# Side-chain substitutions in a minibinder against actinodefensin-associated protein B

The target is actinodefensin-associated protein B from an unclassified *Streptomyces*.

Target sequence: MTTTPSTTPPPLPQLPPPGTPLRLGERVTLTPLPFGGAVLAAGSSLAVSDCGERDAEILGRLLGVGVPPPEAGAPVARFTAQLIAAGWLVPDRSS

Starting binder sequence: SEEERERRIKKAVDEAIEVALKIIKKFGIKEEDDIIKILEKLQDVSIKILAGIGLTEEELKLFSENYRKTASKVLKEILKALQ

All structures and binding effects described here are computed predictions, not experimental observations.

## 1. Ala12Leu + Ile23Lys + Phe27Tyr + Val45Ala

In the starting binder, Ala12 touches target Phe35, Ile23 meets Ala41, and Val45 meets Asp50. Binder Phe27 lies against target Arg27, Thr29 and Ala41 through Gly43, with a backbone hydrogen bond to Arg27. The variant is predicted to impair binding greatly. No reliable pose emerges, though a charged lysine may suit nonpolar Ala41 poorly.

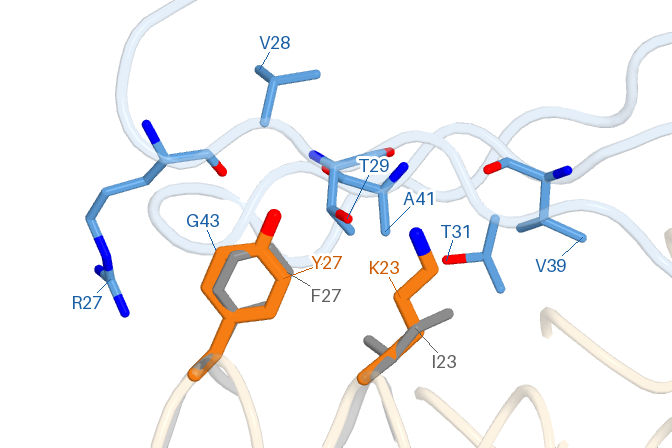
Phe27Tyr and Ile23Lys, overlaid on the earlier pose near target Thr29 and Ala41, with old side chains gray, new ones orange and target residues blue. Dashes in these pictures mark polar contacts in a single prediction; the discussion ignores those that don't recur across predictions.

## 2. Glu15Asn + Val45Ile + Ile49Leu

Binder Glu15 rests on target Pro34 and Phe35, Val45 on Asp50, and Ile49 on Phe35 and Asp50. Predicted binding is severely impaired. Two substitutions are chemically conservative, but without a dependable pose the cause stays unresolved.

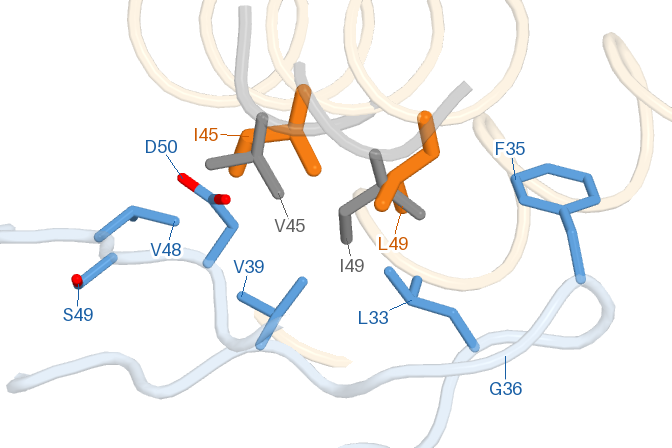
Ile49Leu and Val45Ile near target Phe35 and Asp50.

## 3. Glu15Pro + Ala16Leu + Ile23Leu + Lys48Arg

Binder Glu15 and Ala16 share target Phe35, while Ile23 contacts Ala41 and Lys48 contacts Asp50. Together the substitutions are predicted to impair binding sharply. Arg48 forms a salt bridge with target Asp50 and Leu23 keeps Ala41, but Pro15 retains only Pro34, Leu16 merely grazes the target, and binder Val19 loses Leu33. Proline and the bulkier Leu16 may unsettle the first helix.

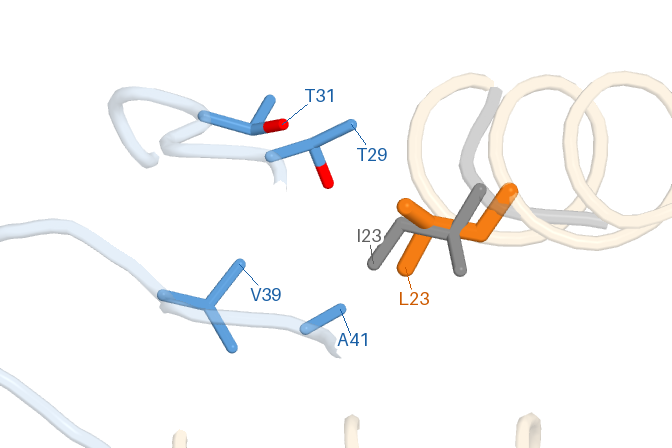
Ile23Leu near target Val39 and Ala41.

## 4. Glu15Met + Lys37Trp + Val45Trp + Leu50Val

Binder Glu15 and Leu50 contact target Phe35, Lys37 brushes Leu46, and Val45 meets Asp50. A large impairment of binding is predicted. The complex cannot be placed confidently; the tryptophans may be too bulky for the second helix's contact face.

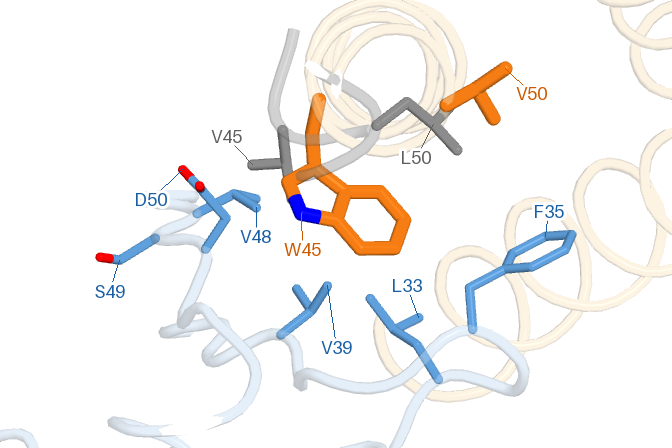
Val45Trp and Leu50Val near target Phe35 and Asp50.

## 5. Val19His + Ile38Glu + Leu50Ile

Binder Val19 sits against target Thr31 and Leu33, Ile38 against Leu46, and Leu50 against Phe35. This combination is predicted to impair binding heavily. No convincing pose results, plausibly because histidine and glutamate bring polar groups to hydrophobic contacts.

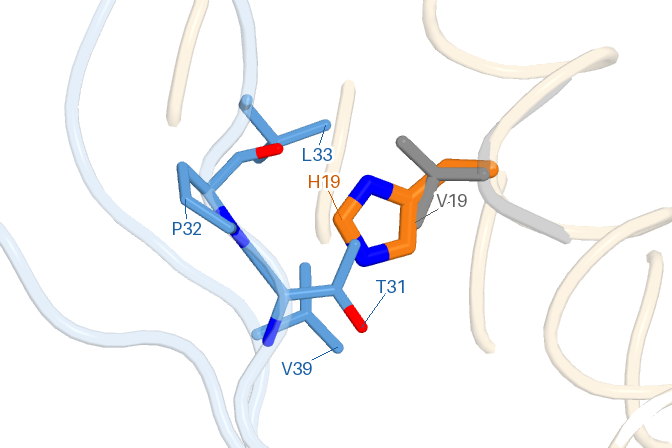
Val19His, overlaid on the earlier pose near target Thr31 and Leu33.

## 6. Ala16Lys + Phe27Leu + Ile49Val

Binder Ala16 and Ile49 touch target Phe35, Ile49 also meets Asp50, and Phe27 covers the patch around Ala41. Binding is predicted to be strongly impaired. Leu27 preserves the phenylalanine's contacts, and Lys16 forms a salt bridge with target Asp50. However, binder positions 16, 49 and 50 all lose target Phe35, which probably outweighs the new charge pair.

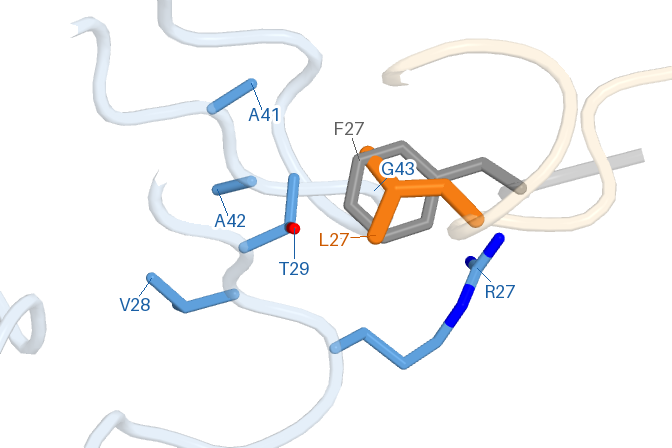
Phe27Leu near target Arg27, Thr29 and Ala41.

## 7. Glu15Lys + Phe27Asn + Ile53Tyr

Binder Glu15 contacts target Pro34 and Phe35, Phe27 covers the Ala41 patch, and Ile53 skims Phe35. The variant is predicted to impair binding substantially. Its pose is uncertain, but small, polar asparagine may be a poor cover for that patch.

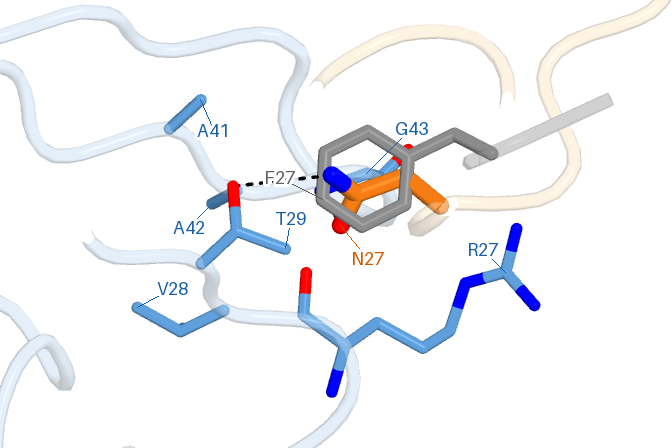
Phe27Asn near target Thr29 and Ala41.

## 8. Glu15Lys + Lys48Thr + Leu50Arg

Binder Glu15 and Leu50 meet target Phe35, and Lys48 lies against Asp50. Predicted binding is again greatly impaired, leaving the starting binder as the best design so far. No trustworthy pose is found; removing a positive charge beside target Asp50 and a hydrophobic partner of Phe35 could both contribute.

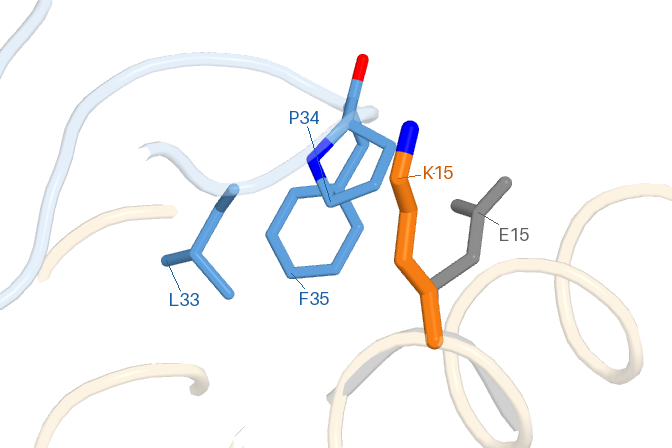
Glu15Lys, overlaid on the earlier pose near target Pro34 and Phe35.

## 9. Phe27Leu + Lys48Arg + Ile49Glu

Binder Phe27 covers the Ala41 patch, Lys48 touches target Asp50, and Ile49 spans Phe35 and Asp50. The variant is predicted to improve binding and becomes the best design so far.

Leu27 keeps the old contacts, and Arg48 forms a salt bridge with target Asp50. Glu49 adds target Leu33 to its predecessor's contacts, although its negative charge approaches Asp50. Elsewhere, binder Ile23 gains Thr29 and Val39, and Ser46 gains Phe35 as Glu15 loses it. The salt bridge and broader packing may offset the repulsion. Leu27 and Arg48 each appeared in a poorer variant, so their value seems to depend on context.

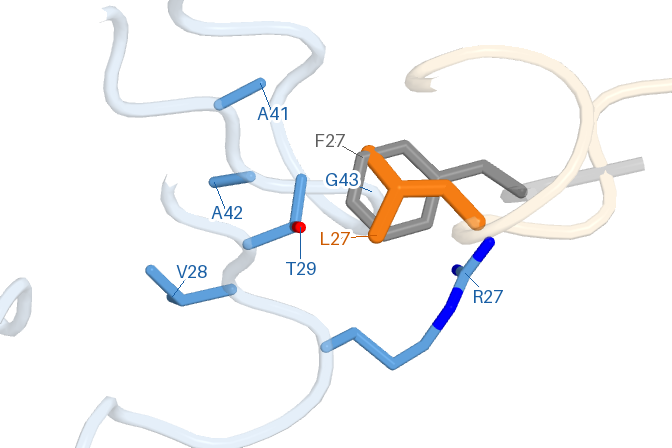
Phe27Leu near target Arg27, Ala41 and Gly43.

## 10. Lys26Ile + Leu42Phe + Glu49Asp

Binder Lys26 grazes target Thr29 through Thr31, Leu42 contacts Val39, and Glu49 reaches Leu33, Phe35 and Asp50. Against the new best design, binding is predicted to be markedly impaired. Ile26 remains peripheral and Phe42 adds target Leu33, but Asp49 makes only glancing contacts, and binder Val19 loses Thr31 and Leu33. Aspartate may be too short, while the larger ring may displace the first helix.

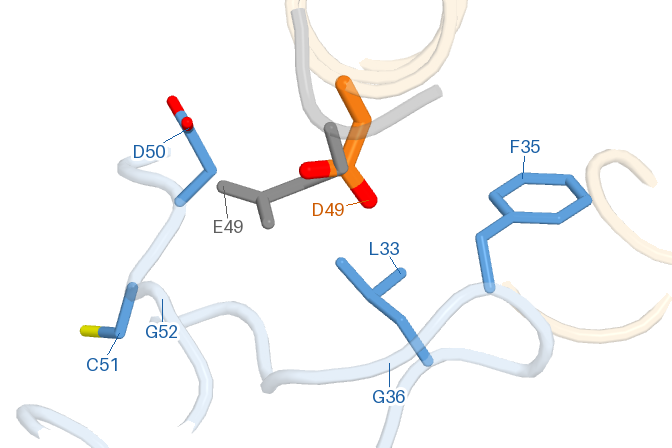
Glu49Asp near target Leu33, Phe35 and Asp50.

## 11. Lys22Glu + Leu27Lys + Ile29Val + Ile38Met

Binder Lys22 brushes target Thr31, Leu27 covers the Ala41 patch, and Ile29 and Ile38 share Leu46. The substitutions are predicted to impair binding severely. No pose is reliable, but Lys27 would put a positive charge near target Arg27 while two partners of Leu46 change shape.

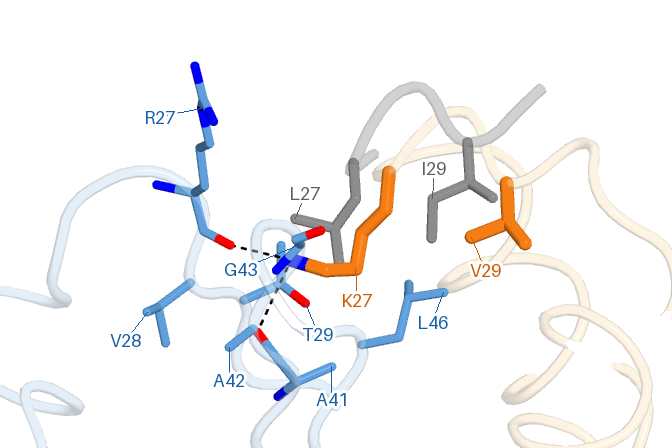
Leu27Lys and Ile29Val near target Arg27, Ala41 and Leu46.

## 12. Ala12Ile + Glu15Arg + Ile23Val + Leu27Gly

Binder Ala12 touches target Phe35 and Glu15 touches Pro34, while Ile23 and Leu27 both cover Thr29 and Ala41. The prediction is a major impairment of binding. The arrangement is unresolved, though shrinking both neighbouring side chains probably leaves that surface underfilled.

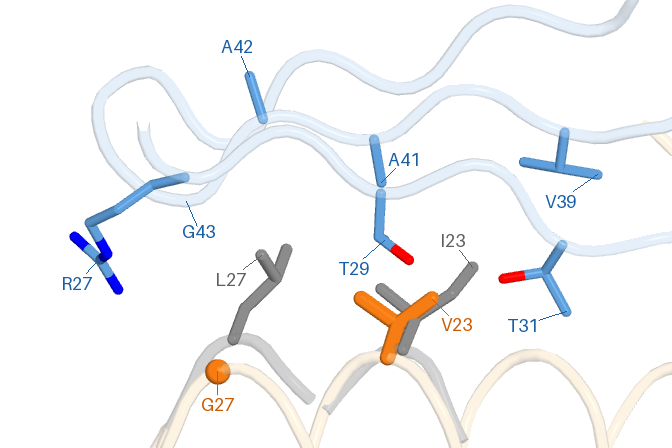
Leu27Gly and Ile23Val, overlaid on the earlier pose near target Thr29 and Ala41.

## 13. Leu27Ile + Lys41Leu + Glu49His

Binder Leu27 covers the Ala41 patch, and Glu49 sits near target Asp50. Binder Lys41 touches target Val48 and hydrogen-bonds to the Leu46 backbone. This variant is predicted to impair binding greatly. His49 gains hydrogen bonds to target Asp50 and the Gly36 backbone, but Leu41 cannot keep the lysine's bond. Ile27 no longer packs against target Arg27 or Thr29, and Ile23 loses Thr29 and Val39. These losses apparently outweigh the gains.

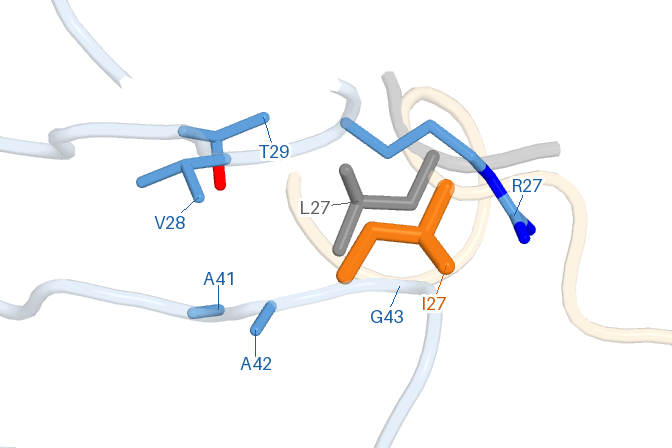
Leu27Ile near target Arg27, Thr29 and Ala41.

## 14. Glu15Met + Ile23Phe + Lys26Met

Binder Glu15 meets target Pro34, Ile23 fits against Thr29, Val39 and Ala41, and Lys26 skims Thr29 through Thr31. Predicted binding is heavily impaired. No clear pose emerges; position 23 may require isoleucine's particular shape, since smaller, larger and isomeric replacements all accompany losses.

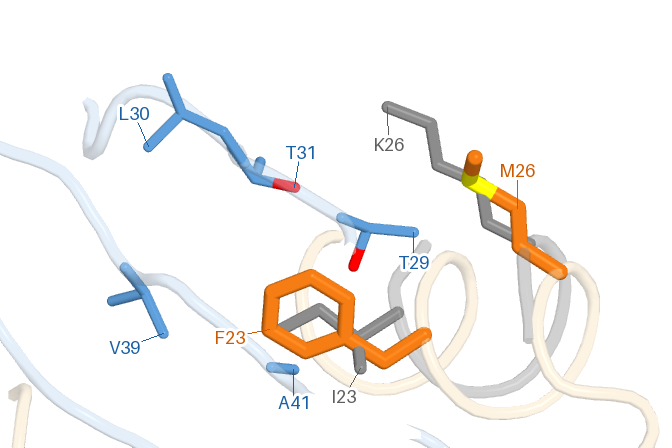
Ile23Phe and Lys26Met near target Thr29, Thr31 and Ala41.

## 15. Ala12Phe + Glu15Gln + Glu18Gly + Val45Ala

Binder Ala12 touches target Phe35, Glu15 touches Pro34, and Val45 touches Asp50; Glu18 has no persistent partner. The combination is predicted to improve binding and is carried forward as the best design so far.

Phe12 lies against target Phe35, and Gln15 contacts both Pro34 and Phe35, although Glu49 loses Phe35. Ala45 retains target Asp50, and Gly18 has no stable contact. Aromatic packing and a neutral side chain beside target Phe35 may explain the gain, but no substitution is isolated, and Val45Ala also occurred in the much poorer first variant.

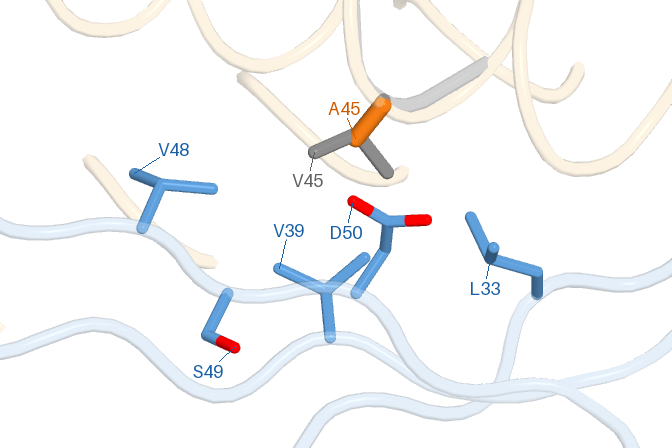
Val45Ala near target Val48 and Asp50.

## 16. Asp34Val + Lys37Ile + Lys41Ile + Leu50Met

Binder Asp34 and Lys37 contact target Leu46, Lys41 hydrogen-bonds to its backbone, and Leu50 meets Phe35. Binding is predicted to be sharply impaired. No credible pose results. Isoleucine cannot supply the lysine's hydrogen bond, and three β-branched residues may weaken the second helix.

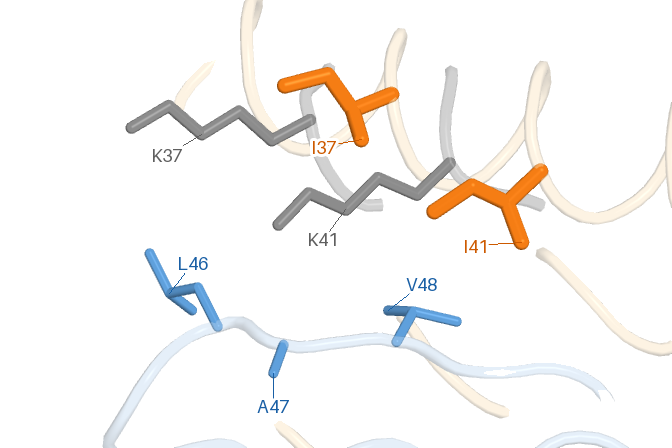
Lys41Ile and Lys37Ile near target Leu46 and Val48.

## The resulting design

Variant 15 is the best overall, with a confidently modelled interface and much better predicted binding than the starting binder. It carries Ala12Phe + Glu15Gln + Glu18Gly + Phe27Leu + Val45Ala + Lys48Arg + Ile49Glu.

Final binder sequence: SEEERERRIKKFVDQAIGVALKIIKKLGIKEEDDIIKILEKLQDASIRELAGIGLTEEELKLFSENYRKTASKVLKEILKALQ

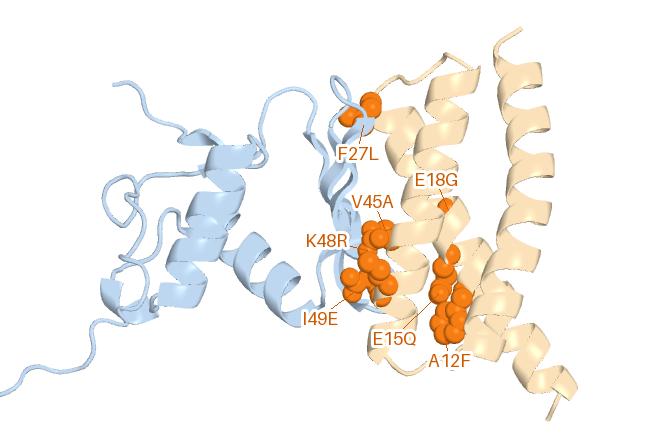
The final complex, with the target pale blue, the binder pale orange and side chains that differ from the start as orange spheres.

## What the target asks of a binder

The predictions favor surrounding target Phe35 with uncharged side chains: aromatic Phe12, Gln15, small Ala16, Ser46 and Leu50. Along the target's strands, they favor aliphatic binder residues, with Val19 on Thr31 and Leu33, Ile23 and Leu27 around Ala41, Leu42 on Val39, and Ile29 and Ile38 on Leu46. The preferred polar anchors are binder Lys41, bonded to the target Leu46 backbone, and Arg48, paired with target Asp50. Nearby, binder position 45 accommodates alanine, and position 49 accommodates glutamate despite the like charge.

The predictions discourage proline in the first helix, bulk at binder positions 16 and 45, polar residues at 19, 23, 27 and 38, and trading Phe35 packing for a salt bridge. Because every variant combines substitutions, these preferences remain inferences from groups of changes.